# Mutating a nanobody against a nickel transport protein

The binder covers a surface made mostly of β-strands on the nickel transport protein of Kryptobacter tengchongensis. Aliphatic and aromatic side chains form a hydrophobic patch there, accompanied by a short loop and by positively charged arginine and lysine residues. The binder is a 124-residue nanobody (VHH) that reaches this surface with all three of its binding loops, CDR1, CDR2 and CDR3.

Target sequence: MRVKFKKVLNQRLEIILFKNPFSLKIGDEVEAQVLFEGKPLVNKTVMLYSLVQGKVFEQDVKTDKNGVAKFKINNSGFHLIRLVHLRRCEKCSDADWESFWASFSFEIQQR

Starting nanobody: QVQLVESGGGLVQAGGSLKVSCAASGRTSSFDIMAWFRQAPGKEREFVSGILDVGFGFYADSVKGRFTISRDNTKNTVSLQMDSLKPEDTAVYYCAAQDRFSSDLRRPESYDYWGQGTQVTVSS

A model of the two together, with the target as the first chain:
């Protein structure tokens, strides 16, 4: 039996950085808070991807009790924080699950 | 179900420009990553350019500064503007897509969906 999913296009899932990402350097920690409908998502896996000439490096981190994931900056270049949150939708006629998508991108300058 | 269809290929003189496009059907959601590969006769399929759903594009060294990748997530399309074309750009151009970040986005094996290709021919 297939379970139906739909992607929710309203941005009820948010990623908030506490620091200006333009000030980040290799070796720094970046903290990202994840909110769903204004409330912290606790114990949720969040991914940080970095791309160096098409090669992908990934850190997976779980949020703490305040919805905060902490990532170490290991590379210069493009960085992407991402997660998907699934919620069961009992009232939807067209799906059993709703998916919510959030991304936050930034670039770490070479020294 | 999911289908990628390329268009816009053709014959152009060296130094000219051409735009190829790829439309996805069979789903409403955008792909995490879309890319262009090309294959010339007698050669292996090679990476040309890729683009993330957030709009970050990346390129093979051989095309940097000449090619520009773009996408429209609402129409589920990706395009490649090819300027300053050279005869060595002659190839079948393939659209590719995937829904996850694999370890190397320049490898064909990282992509789950493929189009049938469109021929680009650059005459001297």
């Amino acid at each position: 039996m297939r379970v139906k999913f739909k992607k929710v296009l309203n941005q009820r899932l948010e990623i908030i950085l506490f620091k200006n990402p333009f000030s980040l350097k290799i070796g720094d920690e970046v903290e990202a808070q994840v909110l769903f409908e204004g409330k912290p998502l606790v114990n949720k896996t969040v991914m940080l991807y970095s791309l160096v000439q098409g090669k992908v490096f990934e850190q997976d981190v779980k949020t703490d009790k305040n919805g905060v994931a902490k990532f170490k900056i290991n590379n210069s270049g493009f960085h992407l924080i991402r997660l998907v949150h699934l919620r069961r939708c009992e009232k939807c006629s067209d799906a059993d699950w709703e998916s919510f998508w959030a991304s936050f991108s930034f670039e770490i300058q070479q020294r | 179900q999911v289908q990628l269809v390329e268009s816009g290929g053709g014959l152009v003189q060296a130094g000219g420009s051409l735009k190829v496009s790829c439309a996805a059907s069979g789903r409403t959601s955008s792909f995490d990553i879309m890319a262009w590969f090309r294959q010339a006769p007698g050669k292996e399929r090679e990476f040309v350019s890729g683009i993330l759903d957030v709009g970050f594009g990346f390129y093979a060294d051989s095309v940097k500064g000449r090619f520009t990748i773009s996408r429209d997530n609402t129409k589920n399309t990706v395009s490649l503007q090819m300027d300053s074309l050279k005869p060595e750009d002659t190839a079948v151009y393939y659209c590719a897509a995937q829904d996850r970040f694999s370890s190397d986005l320049r490898r064909p094996e990282s992509y789950d969906y493929w189009g049938q290709g469109t021929q680009v021919t650059v005459s001297s």

Residues are numbered sequentially along each chain, not by an antibody scheme. Every structure and outcome here is computed, with designs judged by a score of the predicted interface and nothing measured at the bench. Each step mutates the reference, meaning the best design so far, and is compared with it.

Step 1. S102N/L105M changes CDR3 of the starting nanobody. Ser102 only grazes target Val56, while Leu105 rests on target Leu51 and Val56 and makes a backbone hydrogen bond with Gly54. The variant underperforms badly in silico and is dropped. It cannot be placed reliably on the target, so its contacts are unknown. Flexible methionine may fit less snugly than branched leucine, but either mutation could be responsible.

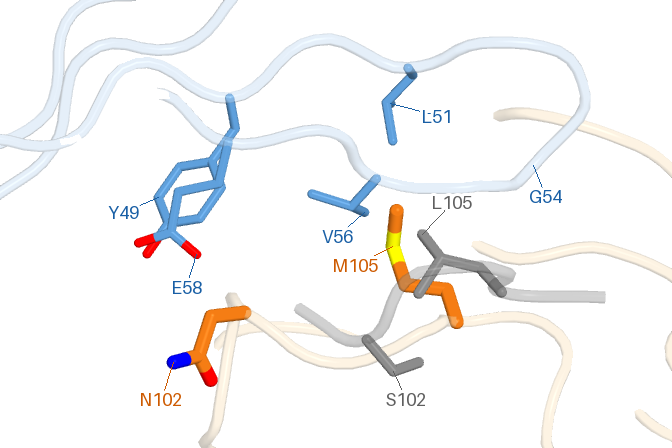
S102N/L105M near target Tyr49, Leu51, Gly54, Val56 and Glu58, with old side chains in gray, new ones in orange and target residues in blue. In every panel, a dashed line is a polar contact in that particular model; the text counts only contacts that most of the models share.

Step 2. F56V replaces a CDR2 ring that lies against target Leu51 and Phe78. The modelled interaction gets weaker, and the reference stays. No trustworthy pose emerges, but valine is probably too short to cover these hydrophobic residues as a ring does.

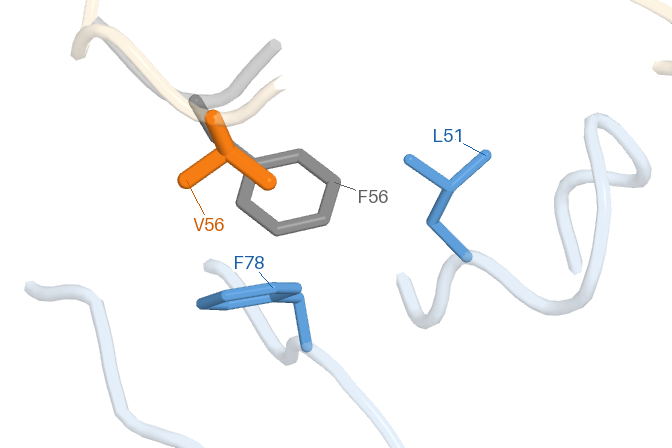
F56V beside target Leu51 and Phe78.

Step 3. F56Y/L105E adds a hydroxyl to that same ring and puts an acid in place of the CDR3 leucine on target Leu51 and Val56. This pair is far inferior by the score, with no dependable pose. Burying a charge among hydrophobic groups is costly, which makes Glu105 the likelier cause, although this step does not separate the two.

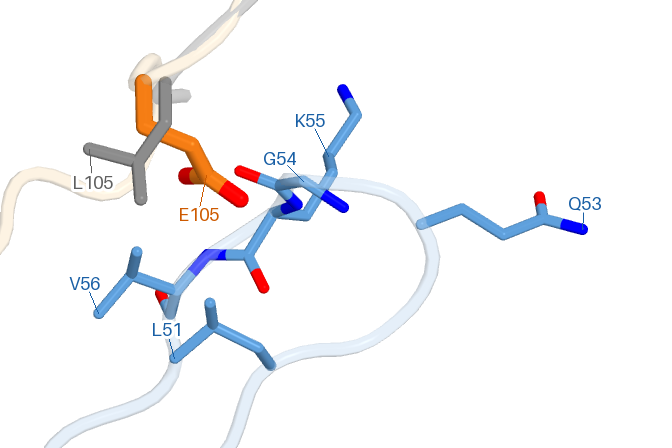
L105E overlaid on the reference's pose, with target Leu51, Gln53, Gly54, Lys55 and Val56.

Step 4. V54R/F101Y alters two binder residues that touch target Leu80: Val54 in CDR2 and Phe101 in CDR3, which also meets target Tyr49 and Val56. The modelled interaction becomes much weaker, and the nanobody's placement is uncertain. A long, charged arginine may suit a hydrophobic site near target Arg82 poorly, and the tyrosine hydroxyl may lack room or a partner.

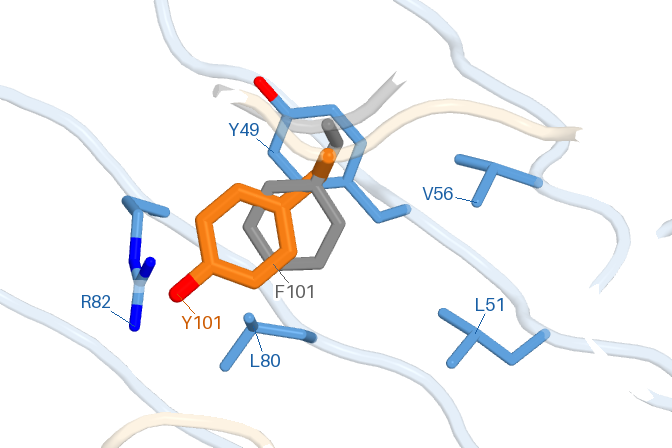
F101Y overlaid on the reference's pose, with target Tyr49, Leu51, Val56, Leu80 and Arg82.

Step 5. D32G/F58Y involves CDR1's Asp32, which forms a salt bridge with target Arg82, and CDR2's Phe58, which leans on target Leu51 and Gly54. The design underperforms by a wide margin in silico and yields no reliable contacts. Glycine has no side chain to offer Arg82 and may loosen the loop, though the added hydroxyl could also contribute.

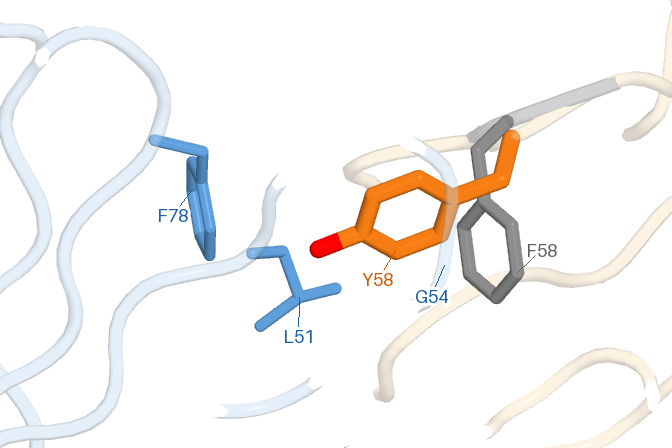
F58Y overlaid on the reference's pose, with target Leu51, Gly54 and Phe78.

Step 6. F56T/F101D exchanges two binder rings for small polar residues. Phe56 covers target Leu51 and Phe78, and Phe101 covers target Tyr49, Val56 and Leu80. By the score, the result is far inferior. The prediction settles on no clear arrangement, plausibly because much of the hydrophobic patch loses its nonpolar partners.

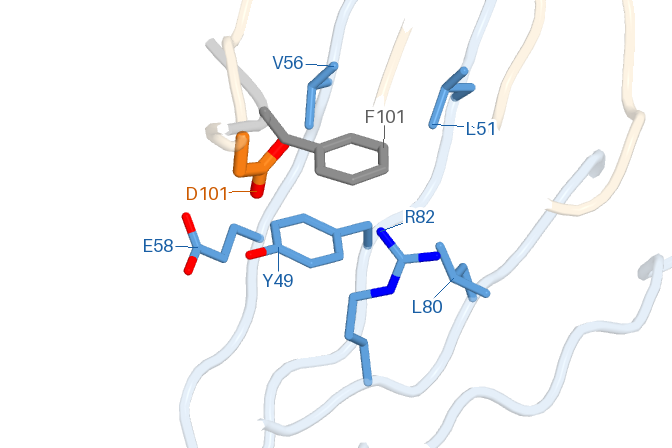
F101D overlaid on the reference's pose, with target Tyr49, Leu51, Val56, Glu58, Leu80 and Arg82.

Step 7. D32N turns the CDR1 acid paired with target Arg82 into an amide of similar size. It underperforms in silico, so the starting design remains the reference. The pose is too uncertain to read, but asparagine presumably gives up the charge attraction without adding anything in return.

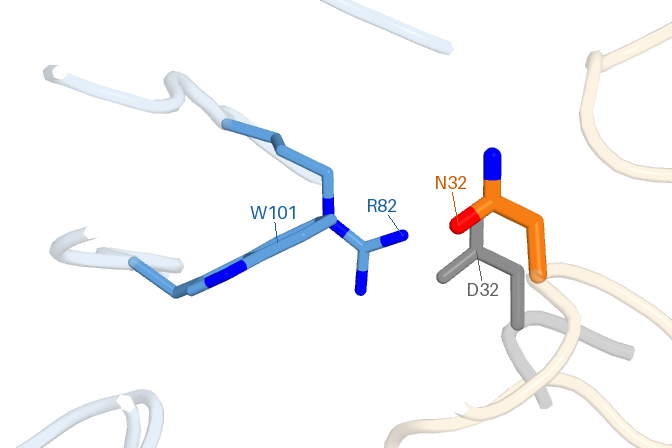
D32N beside target Arg82 and Trp101.

Step 8. D32Q replaces the same salt-bridging aspartate with an amide one carbon longer. The modelled interaction gets stronger, and this variant becomes the reference. Gln32 hydrogen-bonds to target Arg82, while binder Phe58 loses its contact with target Gly54. Since asparagine and glutamine share a functional group, the difference probably lies in reach, with the longer chain positioning its amide better.

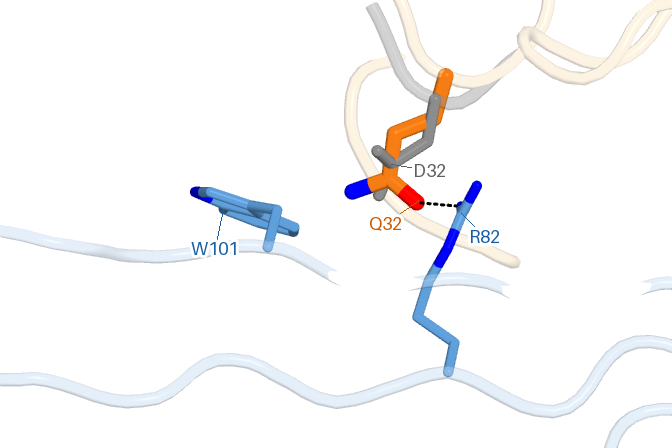
D32Q beside target Arg82 and Trp101.

Step 9. F56R/F101D puts charges in place of binder Phe56, on target Leu51 and Phe78, and binder Phe101, now on target Tyr49 and Leu80. The variant underperforms the new reference heavily in silico and has no credible pose. As in step 6, the likely trouble is that polar groups replace rings over a nonpolar surface.

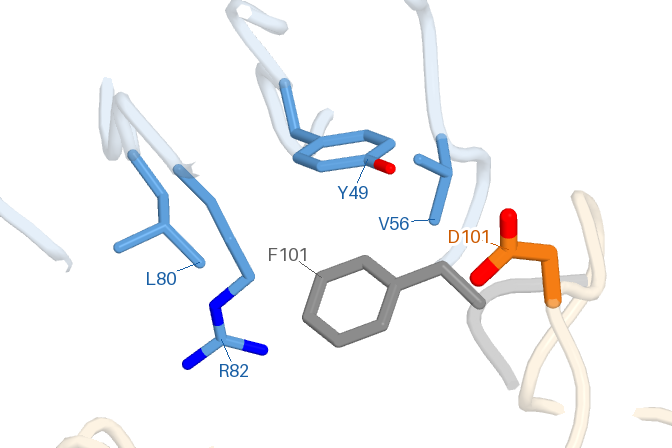
F101D overlaid on the reference's pose, with target Tyr49, Val56, Leu80 and Arg82.

Step 10. F56Y/R106T changes the CDR2 ring on target Leu51 and Phe78, along with CDR3's Arg106, which lies against the target loop at Gln53 and Gly54. The pair is superior by the score, and both mutations are carried forward. Tyr56 keeps the ring's contacts, Thr106 touches Gly54, and binder Phe58 regains Gly54. Removing a positive charge near target Lys55 may help, though neither mutation can be credited alone. Tyrosine's acceptance here strengthens the suspicion against Glu105 in step 3.

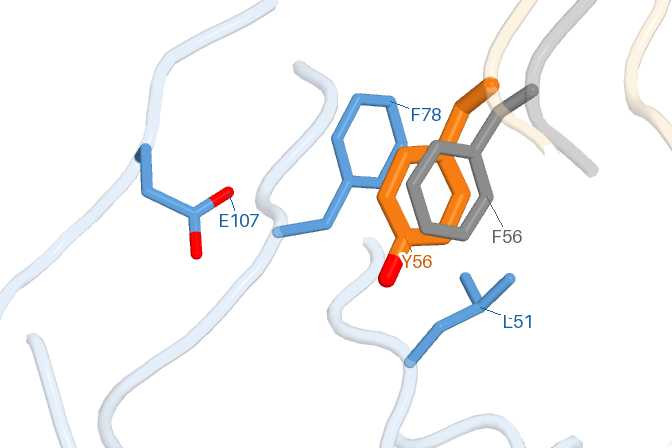
F56Y with target Leu51, Phe78 and Glu107.

Step 11. L52F/D104T enlarges a CDR2 leucine seated on target Leu51 and Phe78, and replaces the CDR3 aspartate that lies against target Lys55 in a salt bridge. The modelled interaction weakens sharply, leaving no reliable structure. Phenylalanine may crowd a site already shared with binder Tyr56, and threonine cannot supply the lost charge pairing.

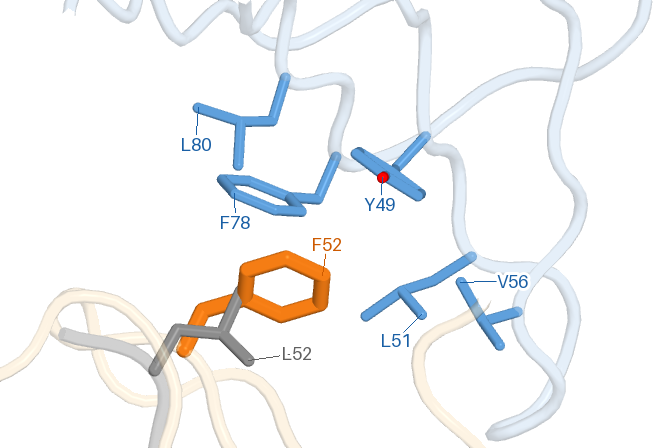
L52F among target Tyr49, Leu51, Val56, Phe78 and Leu80.

Step 12. F58S/S103F removes the CDR2 ring on target Leu51 and Gly54 and adds one at CDR3's Ser103, whose backbone hydrogen-bonds to that of target Val56. The score ranks it far inferior, and its position on the target is unresolved. Lost packing at position 58 is a plausible cause, as is a bulky ring disturbing the backbone pairing.

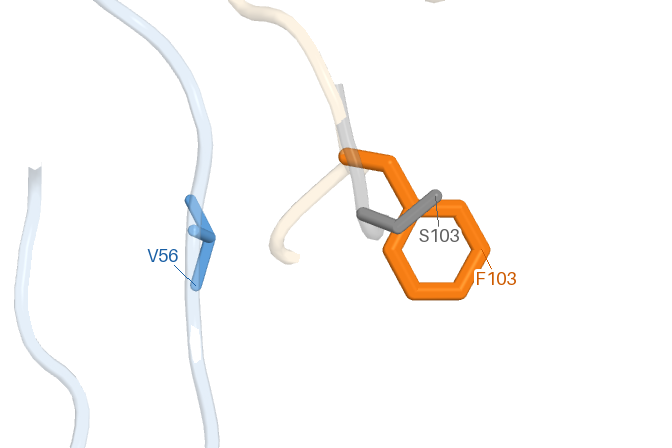
S103F beside target Val56.

Step 13. S102Y puts a large aromatic residue at a CDR3 position that only brushes target Val56. The score is essentially unchanged, and the reference keeps serine. Tyrosine makes the same glancing contact, which suggests that this side chain points mostly away from the target.

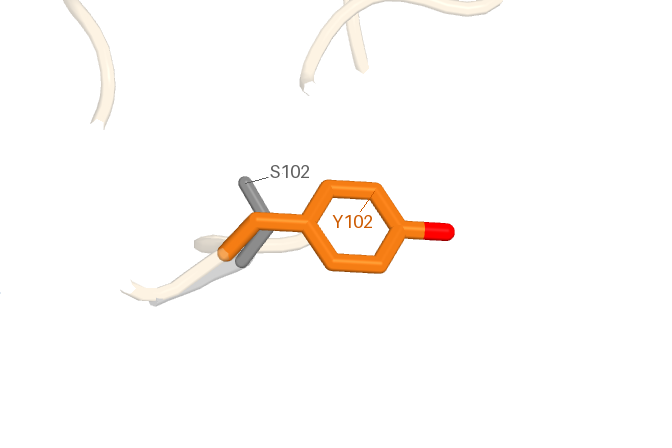
S102Y, with no target residue near enough to be drawn.

Step 14. D53S/L105S replaces CDR2's Asp53, which forms a salt bridge with target Arg82, and CDR3's Leu105, which sits on target Val56 and bonds through its backbone to Gly54. In silico, the variant underperforms severely. No pose is dependable, but serine supplies neither the charge nor the hydrophobic bulk, and either loss might account for the result.

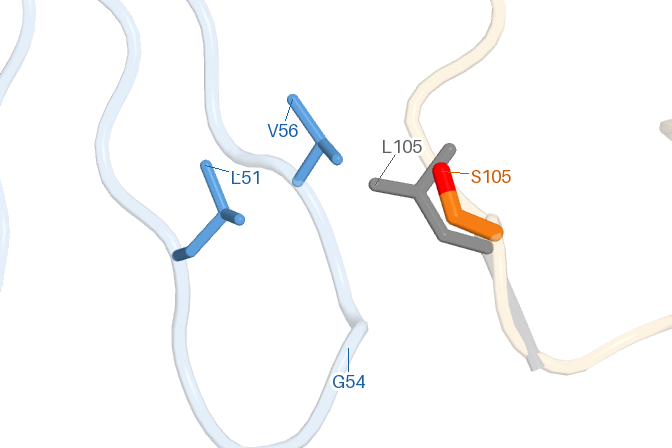
L105S overlaid on the reference's pose, with target Leu51, Gly54 and Val56.

Step 15. F31I/F101I converts two binder phenylalanines to isoleucine. Phe31 in CDR1 has no consistent target contact, whereas Phe101 touches target Tyr49, Val56 and Leu80. This design outperforms the reference in silico and takes its place. Ile31 still lacks a steady contact, and Ile101 keeps Tyr49 and Val56 but loses Leu80. These contacts do not explain the gain, although the result shows that position 101 need not be aromatic.

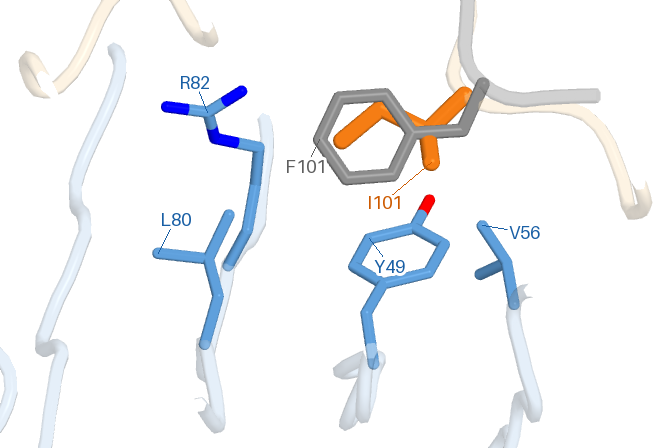
F101I with target Tyr49, Val56, Leu80 and Arg82.

Step 16. R27Y/S102R changes CDR1's Arg27, close to the like charge of target Arg2, and CDR3's Ser102, at the fringe of target Val56. The modelled interaction stays about level, so neither mutation is kept. Tyr27 hydrogen-bonds to the backbone of target Phe5, and Arg102 scarcely reaches Val56. Both sites may be too peripheral to matter much.

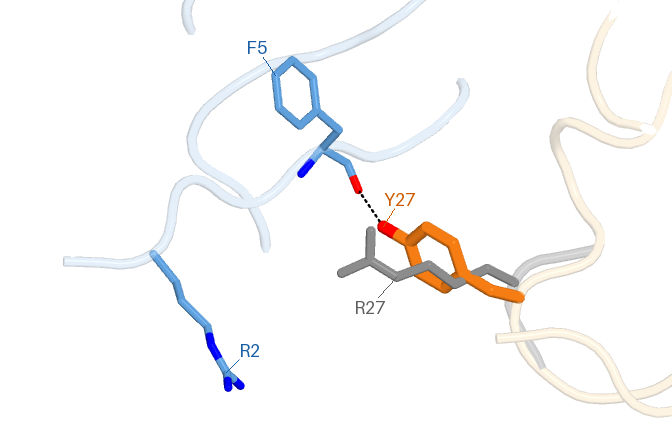
R27Y near target Arg2 and Phe5.

Step 17. Q32D restores the original CDR1 aspartate where Gln32 now both hydrogen-bonds to target Arg82 and rests against target Trp101. The reversal is inferior by the score, and glutamine stays. Asp32 recovers the salt bridge but lacks the tryptophan contact. This agrees with step 8 and suggests that reach and packing together outweigh charge here.

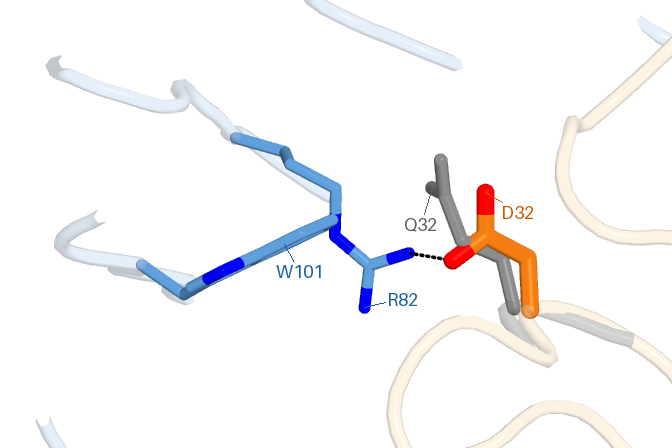
Q32D beside target Arg82 and Trp101.

Step 18. S30R/S103V alters CDR1's Ser30, which skims target Trp101, and CDR3's Ser103, the backbone partner of target Val56. The variant performs about equally in silico and is not adopted. Arg30 remains a marginal contact, and Val103 preserves the hydrogen bond, probably because a main-chain bond can survive a modest change of side chain.

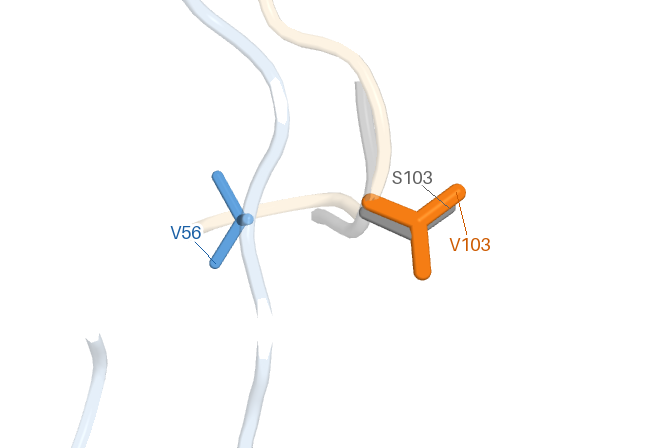
S103V beside target Val56.

The best design overall is the one from step 15. It carries F31I/D32Q/F56Y/F101I/R106T, far outperforms the starting nanobody in silico, and has a confidently predicted interface.

Final nanobody: QVQLVESGGGLVQAGGSLKVSCAASGRTSSIQIMAWFRQAPGKEREFVSGILDVGYGFYADSVKGRFTISRDNTKNTVSLQMDSLKPEDTAVYYCAAQDRISSDLTRPESYDYWGQGTQVTVSS

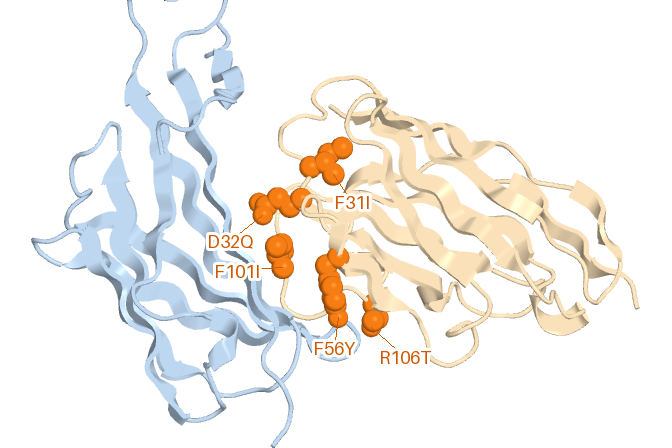
The whole final complex, with the target in pale blue, the binder in pale orange and the side chains that differ from the start as orange spheres.

Against this target, the predictions favor nonpolar cover for the hydrophobic patch. Binder Leu52 and Tyr56 lie on target Leu51 and Phe78, binder Ile101 meets target Tyr49 and Val56, and binder Leu105 also rests on Val56. Position 56 appears to want an aromatic ring, while 101 accepts phenylalanine or isoleucine. Binder Phe58 and Thr106 cover target Gly54, and the backbones of binder residues 103 and 105 pair with target Val56 and Gly54.

Around that core, the favored designs give the target's positive charges polar partners: Asp53 for Arg82, Asp104 for Lys55, and a glutamine at 32 long enough to reach both Arg82 and Trp101. Binder positions 27, 30 and 102 can change with little predicted effect, and 103 tolerates valine.

The predictions argue against valine at 56 and against shortening Gln32. They also disfavor designs that put charged or small polar residues at 54, 56, 58, 101 or 105, enlarge Leu52, or remove Asp53 or Asp104. That second group of warnings rests on paired mutations, so each position's share is uncertain.